# Designing a minibinder for an Oscillospiraceae carbohydrate-binding domain-containing protein

The target is a carbohydrate-binding domain-containing protein from Oscillospiraceae, and the sequence used may be just one domain of it. Its binding site brings together strands and loops from both ends of the chain.

Target sequence: MSMLVSYSETPLVLDAVSALKVTHYCGHSALDDVYAYFRAFVCGAGLTFSLTSFERRPPRESRVGAALCLDPQAEEYLFFSTNGAMESECALYREQGGGPDLQVRPLALPQQPARFGGSDEQGFYWGCEVLLDEAFLRETFGVRLRPGSVFTGNVYKYAAGEAAFGAAFPSPPGAGLPCRAGFGEFVVVPY

Starting binder, a 64-residue helical minibinder: SRERLRREVERQFREYARENEMDEEGFLKLVIAVLRQYSPDDQQFIYEILRQMYRQYQAEQAAR

Modelled complex:
């Protein structure tokens, strides 16, 4: 259960790298049939990732998110989420006993997330591209991502205010989101 | 040819493991060294082989 994240000296195109799909559903939700995925690569500029959701007209409650524990030894990790109207949130989280992890404090992203959308053979989609630049990674988490780097995280598709959600890696029953106990492994590999 | 690729990847793991006591850092160094030899299209397949062999290696070390 590991996602391989490509590293290249020059920027890659997100469409050229593998997708990590939301495939594990907790509870019963209308979102069980919503196709959503995550793509990422690393280059000299930092970590670029995208979140894509196949929804024609997403309500404001419909969100995608990525939880990234970029330093595996740290107690705090980043959780970024957004909706189709680009109402984005980014914060540090940490584990607590029982329930979803605790939001510690908001984080300012180095650049505004970039919206995209369109249609293809699978239908209409919307998404968001995020760059965590090298300075942000170094200053916030003390990390530099290169081949052999390992971090953990998960990817979520959910509706705000509902207990049901989808995740890319299995979450413990009843844990909610985000939940570090359900994080999978990401390994940075040469492209 | 995936069978041939599997056998070669397994051979490289075994050769490294005979010469080294492997911890997680050593395993990841082996992963990167092997993955550089092949196309990106094969990386997930290769990684799963190496990861499975590392689990077996750890189980064997714990049994000693």
């Amino acid at each position: 259960m590991s996602m391989l994240v490509s590293y290249s000296e020059t920027p890659l195109v997100l469409d050229a790298v593998s997708a990590l799909k939301v495939t594990h559903y907790c509870g019963h939700s209308a979102l069980d049939d919503v196709y959503a995925y995550f793509r990422a690569f690393v280059c000299g500029a930092g970590l670029t990732f995208s979140l894509t959701s196949f929804e024609r007209r997403p309500p404001r409650e419909s969100r995608v998110g990525a939880a990234l524990c970029l330093d595996p030894q740290a107690e705090e990790y980043l959780f970024f989420s957004t909706n189709g109207a680009m109402e984005s949130e980014c914060a540090l989280y940490r584990e607590q006993g029982g329930g979803p992890d605790l939001q510690v404090r908001p984080l300012a992203l180095p650049q505004q997330p970039a919206r995209f959308g369109g249609s293809d053979e699978q239908g209409f989609y919307w998404g968001c591209e995020v760059l965590l630049d090298e300075a942000f990674l170094r200053e916030t988490f003390g990390v530099r991502l290169r081949p052999g780097s390992v971090f953990t995280g998960n990817v979520y598709k959910y509706a705000a205010g509902e207990a049901a959600f989808g995740a890319a890696f299995p979450s413990p029953p009843g844990a909610g989101l985000p939940c570090r106990a359900g994080f999978g492994e990401f390994v940075v590999v040469p492209y | 040819s995936r069978e041939r690729l599997r056998r070669e990847v397994e051979r490289q793991f075994r050769e490294y493991a005979r010469e080294n006591e492997m911890d997680e850092e050593g395993f990841l160094k082996l992963v990167i060294a092997v993955l550089r030899q092949y196309s990106p299209d094969d990386q997930q397949f290769i990684y799963e082989i190496l990861r499975q062999m590392y689990r077996q290696y750890q189980a064997e070390q714990a049994a000693r």

No binder here has been made or assayed; all structures and binding effects are predictions.

In the starting design, the binder's second helix lays L28, I32, L35 and R36 against a largely nonpolar patch formed by target P147, G148, V150, V189 and P190. The third helix uses P40, Q43, Q44 and Y47 to meet target S2, L4, E185, V187, P190 and Y191. Each variant is built on the best design so far and compared with it.

## The nonpolar patch and the tyrosine site

The first variant changes E to D at position 25, L to S at position 35 and R to K at position 51, and it scores far below the starting design. The model cannot place it reliably on the target. Of the original residues, only L35 has a steady contact, with target V189. Small, polar serine would cover that valine poorly, although the three changes are not separated here.

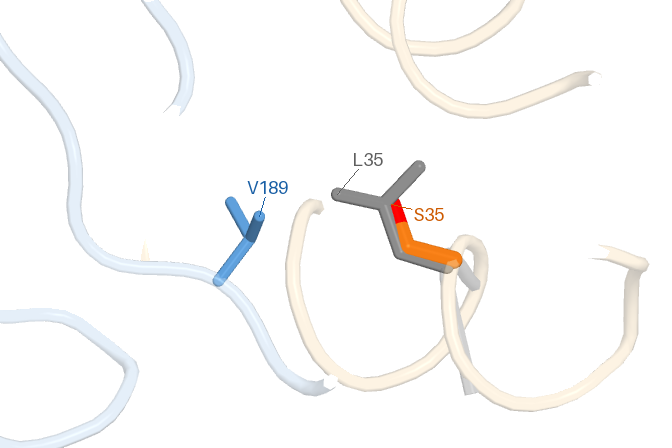
L to S at position 35 near target V189, overlaid on the earlier pose, with the old side chain gray, the new one orange and target residues blue. The close-ups each come from a single predicted structure, whose polar contacts are dashed; the text counts only contacts that most of the models share.

Changing Y to W at position 47, in the third helix, brings a large predicted loss. The tyrosine rests against target S2, L4 and V187 and hydrogen-bonds to S2 and E185. With tryptophan, no dependable binding arrangement emerges. Its larger ring lacks the hydroxyl and probably cannot reproduce that mix of fit and polar bonding.

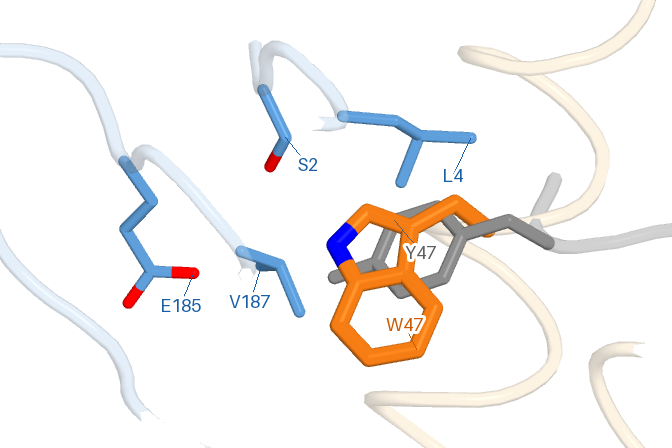
Y to W at position 47, with target S2, L4, E185 and V187.

A variant with L to V at position 28, I to E at position 32 and Q to N at position 44 is far less likely to bind, by the model. Its placement is uncertain. Originally, L28 touches target V150, Q44 touches L4, and I32 sits among P147, G148, V189 and P190. Burying glutamate's charge there is plausibly costly, and the two shortened side chains may also fall short of their partners.

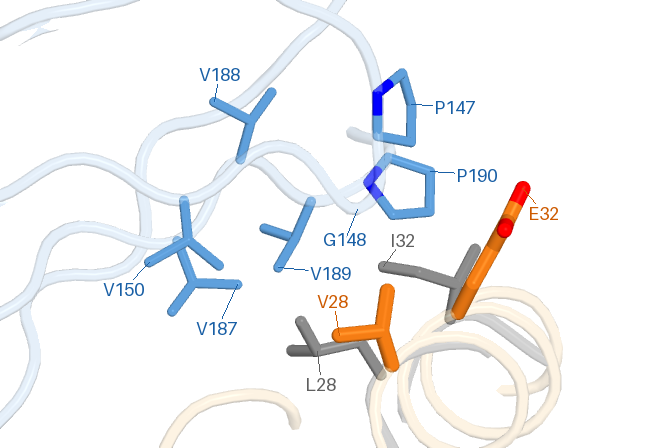
I to E at position 32 and L to V at position 28, overlaid on the earlier pose near target P147, G148, V150, V189 and P190.

On its own, I to K at position 32 underperforms badly in silico. The lysine keeps only target P190 from the isoleucine's contacts, and the binder shifts. Binder L28 slides from V150 to P147 and G148, and Q44 picks up S2, while R36 and Q43 both lose hold of P190. The patch appears to reject a charge at its center.

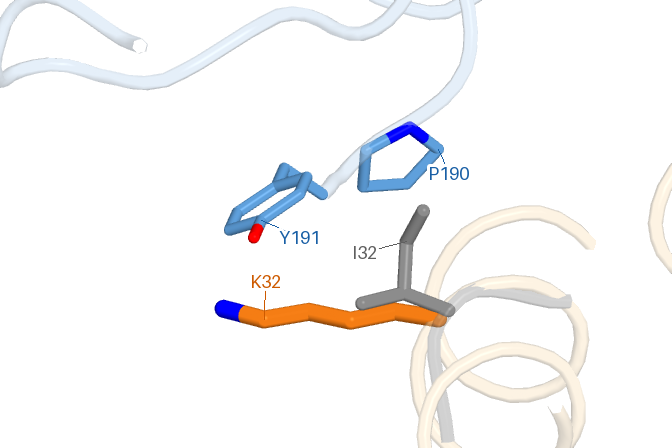
I to K at position 32 beside target P190 and Y191, with the old binder overlaid on the new pose.

The change of Y to F at position 47 is expected to hurt greatly. It leaves the model unsure where the binder sits. Phenylalanine retains the ring and removes only the hydroxyl, which suggests that the hydrogen bonds to target S2 and E185 are central to tyrosine's role.

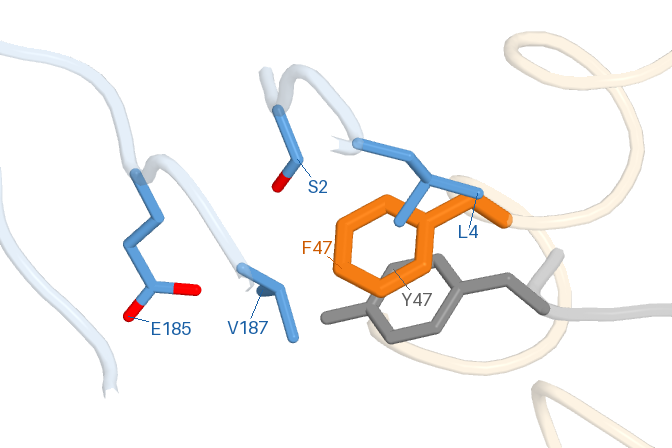
Y to F at position 47, with target S2, L4, E185 and V187.

## Around target V189 and P190

Combining I to V at position 32, Q to Y at position 43 and Q to A at position 44 produces a large predicted loss. No reliable complex forms. In the starting design, Q43 hydrogen-bonds to the backbone of target P190, and Q44 lies against L4. The variant puts a bulky ring at the first site and trims side chains facing L4 and the nonpolar patch, so the cause could lie in any of these.

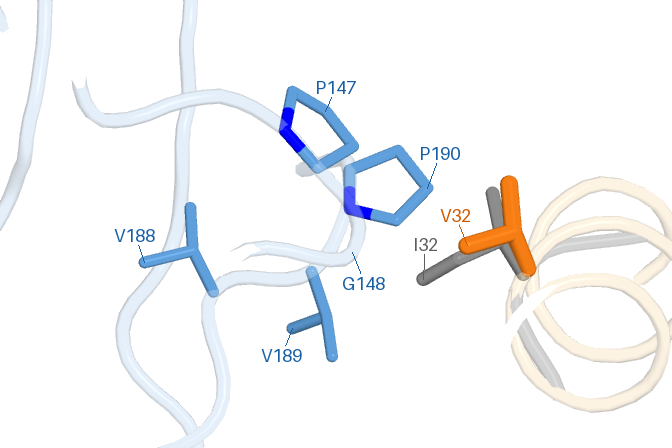
I to V at position 32, overlaid on the earlier pose near target P147, G148, V189 and P190.

With L to Q at position 35, R to V at position 36 and Q to E at position 43, the binder scores far below the starting design. Its position on the target is unresolved. Glutamine brings polarity to target V189, and valine may not reach P190 as R36 does. Charged glutamate also cannot donate a hydrogen bond to the P190 backbone carbonyl. Each is a plausible contributor.

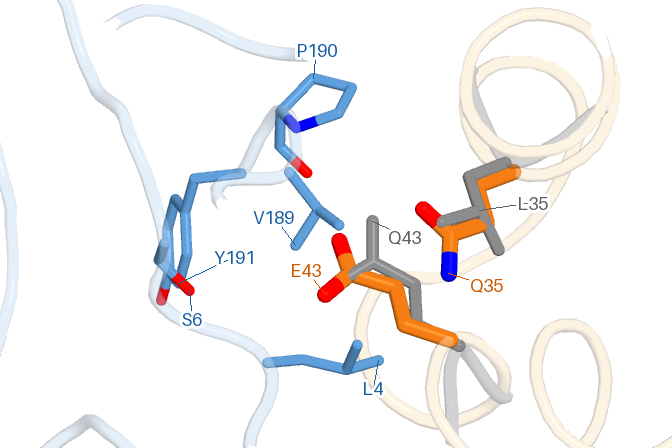
Q to E at position 43 and L to Q at position 35, overlaid on the earlier pose near target V189, P190 and Y191.

Changing L to K at position 35 alone makes binding much less likely, by the model. The leucine's contact with target V189 gives way to no trustworthy arrangement. Together with the serine and glutamine variants, this points to a need for a nonpolar side chain here.

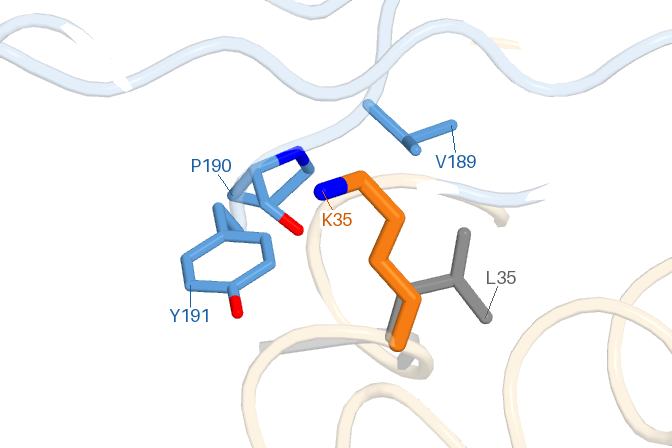
L to K at position 35, overlaid on the earlier pose near target V189, P190 and Y191.

## The surface around target L4 and E185

A variant carrying Q to F at position 44, Y to W at position 47 and R to G at position 51 underperforms by a wide margin in silico. The model finds no convincing placement. Tryptophan already causes a large predicted loss alone, so little can be learned about phenylalanine beside target L4, or about glycine, which tends to weaken helices.

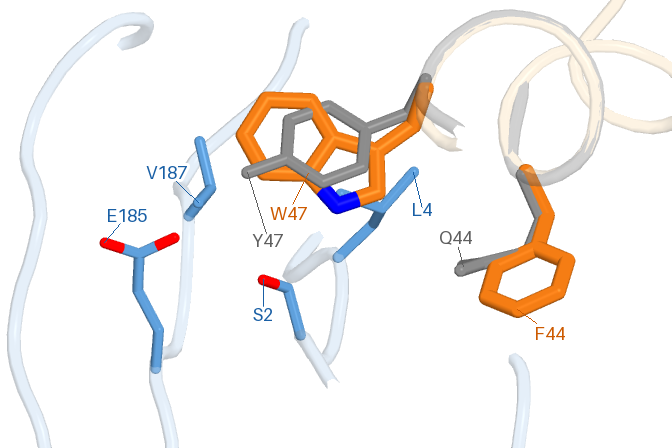
Y to W at position 47 and Q to F at position 44, overlaid on the earlier pose near target S2, L4, E185 and V187.

R to K at position 51 scores about level with the starting design. The arginine has no steady target contact at this stage, whereas lysine forms a salt bridge with target E185. That brings no clear predicted benefit, so arginine stays. The result also suggests that this change is not behind the first variant's loss.

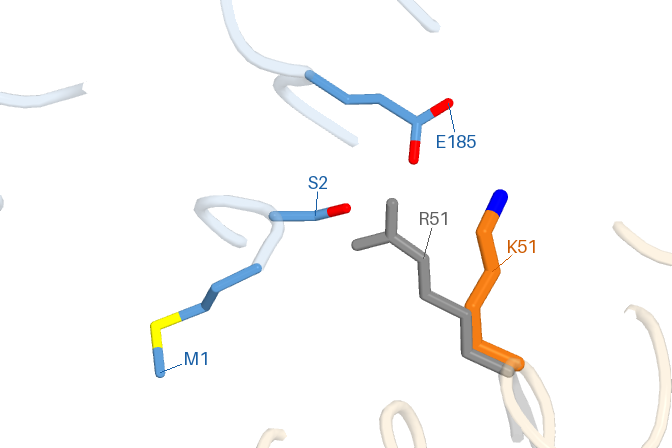
R to K at position 51, with target M1, S2 and E185.

## The patch and its rim at target Y191

Changing L to M at position 28, I to T at position 32 and R to L at position 51 is expected to hurt severely. The binder cannot be docked with confidence. Threonine is branched like isoleucine but brings a hydroxyl into the nonpolar patch. That is a reasonable suspect, though methionine near target V150 and the missing charge at position 51 may also matter.

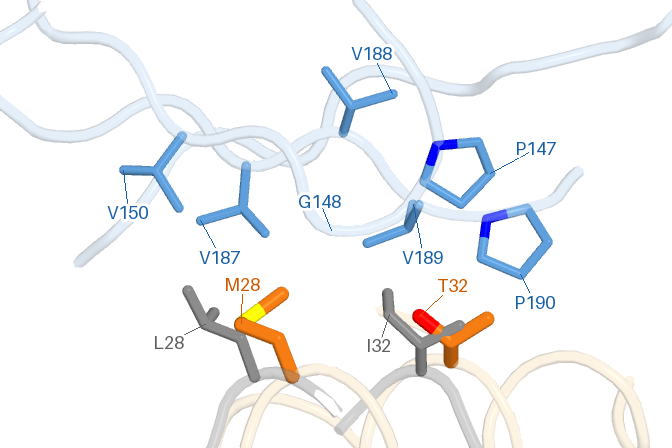
I to T at position 32 and L to M at position 28, with target P147, G148, V150, V189 and P190.

P to R at position 40, at the start of the third helix, outperforms the starting design in silico. Proline touches only target Y191. Arginine keeps that contact and reaches the backbone of target A16 with a hydrogen bond, so its length and polar tip may suit this rim. The variant becomes the best design so far.

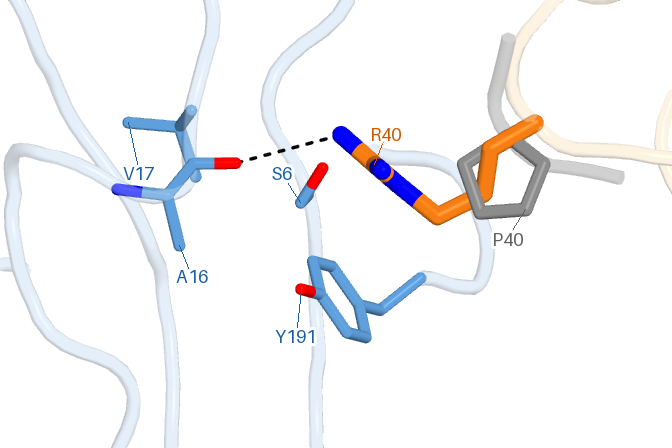
P to R at position 40, with target S6, A16, V17 and Y191.

Adding I to V at position 32, L to M at position 35 and Y to F at position 38 gives a predicted gain. Valine keeps target P147 and P190 but gives up G148 and V189. Methionine holds V189 and extends to P190, while loop position 38 has no steady target contact before or after. A smaller residue beside a longer, flexible one may fit the patch better, but no change can be credited alone.

All three carry forward with R40. In this new best design so far, binder R51 forms a salt bridge with target E185, and Q44 hydrogen-bonds to the S2 backbone.

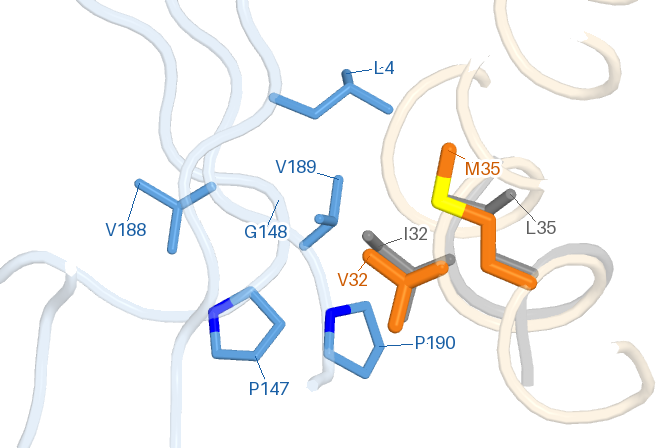
I to V at position 32 and L to M at position 35, with target P147, G148, V189 and P190.

## Contacts along the target's C-terminal strand

A variant with M to I at position 35, R to F at position 36 and R to N at position 51 scores far below the best design so far. It has no well-defined placement. The changes disturb M35 against target V189 and P190, R36 against P190, and the salt bridge to E185. Stiffer side chains may fit the patch poorly, and asparagine offers no charge to pair with E185.

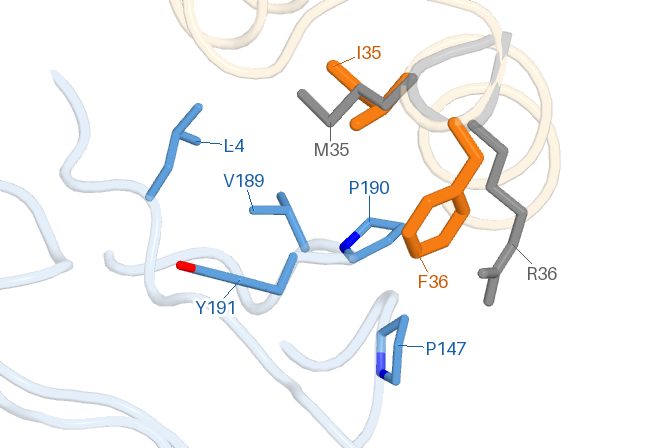
M to I at position 35 and R to F at position 36, overlaid on the earlier pose near target P147, V189, P190 and Y191.

Together, M to L at position 35, E to A at position 48 and R to E at position 51 cause a large predicted loss. Leucine keeps target V189 but loses P190, and alanine drops a marginal contact with M1. Binder E51 replaces the salt bridge with a like charge near target E185, and the hydrogen bonds from Y47 to E185 and Q44 to S2 disappear. Since leucine is tolerated in earlier designs, charge repulsion is the likelier cause.

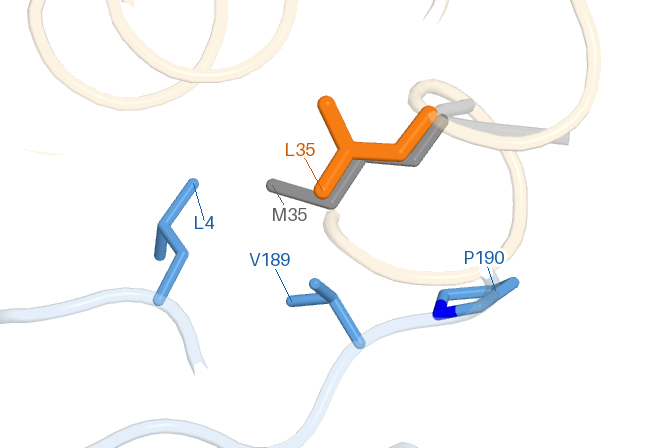
M to L at position 35, with target L4, V189 and P190.

By the model, Q to Y at position 43 leaves the binder far less likely to bind. Tyrosine still hydrogen-bonds to the backbone of target P190 and adds contact with V189, so the contacts do not explain the loss. Glutamine stays.

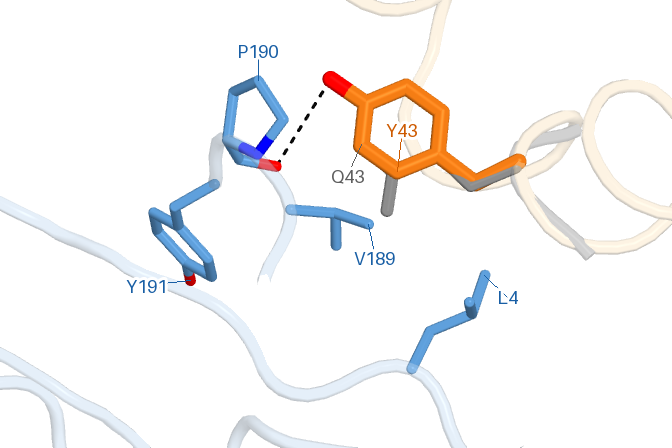
Q to Y at position 43, with target L4, V189, P190 and Y191.

## The resulting interface

The best design overall carries V32, M35, F38 and R40. It scores far above the starting design, and its interface is predicted with confidence.

Final sequence: SRERLRREVERQFREYARENEMDEEGFLKLVVAVMRQFSRDDQQFIYEILRQMYRQYQAEQAAR

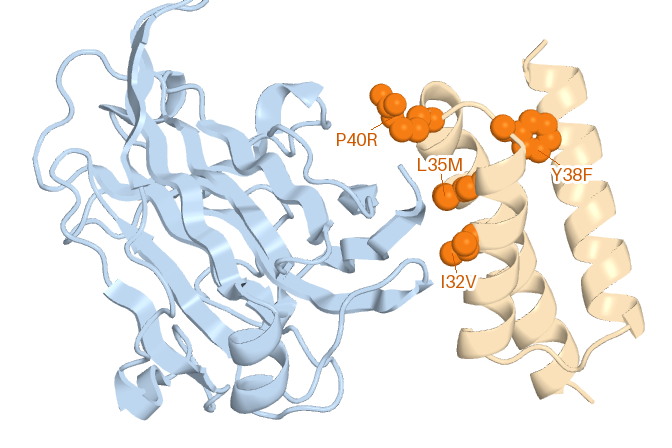
The whole final complex, with the target pale blue, the binder pale orange and side chains that differ from the start as orange spheres.

The predictions favor nonpolar side chains over the target's P147, V189 and P190 patch, best supplied here by binder V32 and M35 together. L28 on target V150 and R36 on P190 flank them, though neither is changed in isolation. Lysine at position 32 or 35 is strongly disfavored, and every variant with another polar residue there also fares badly.

On the third helix, the model favors arginine at position 40 against target Y191, although its bond to A16 does not persist in the final design. It prefers glutamine to tyrosine at position 43, by the P190 backbone, and retains Q44 beside S2 and L4. Position 47 calls for tyrosine, with its ring against L4 and V187 and its hydroxyl at E185; neither phenylalanine nor tryptophan substitutes. Near target E185, the predictions favor keeping a positive residue at position 51 and avoiding an acidic one. Binder E24 also lies close to E185, a possible source of repulsion that remains untested.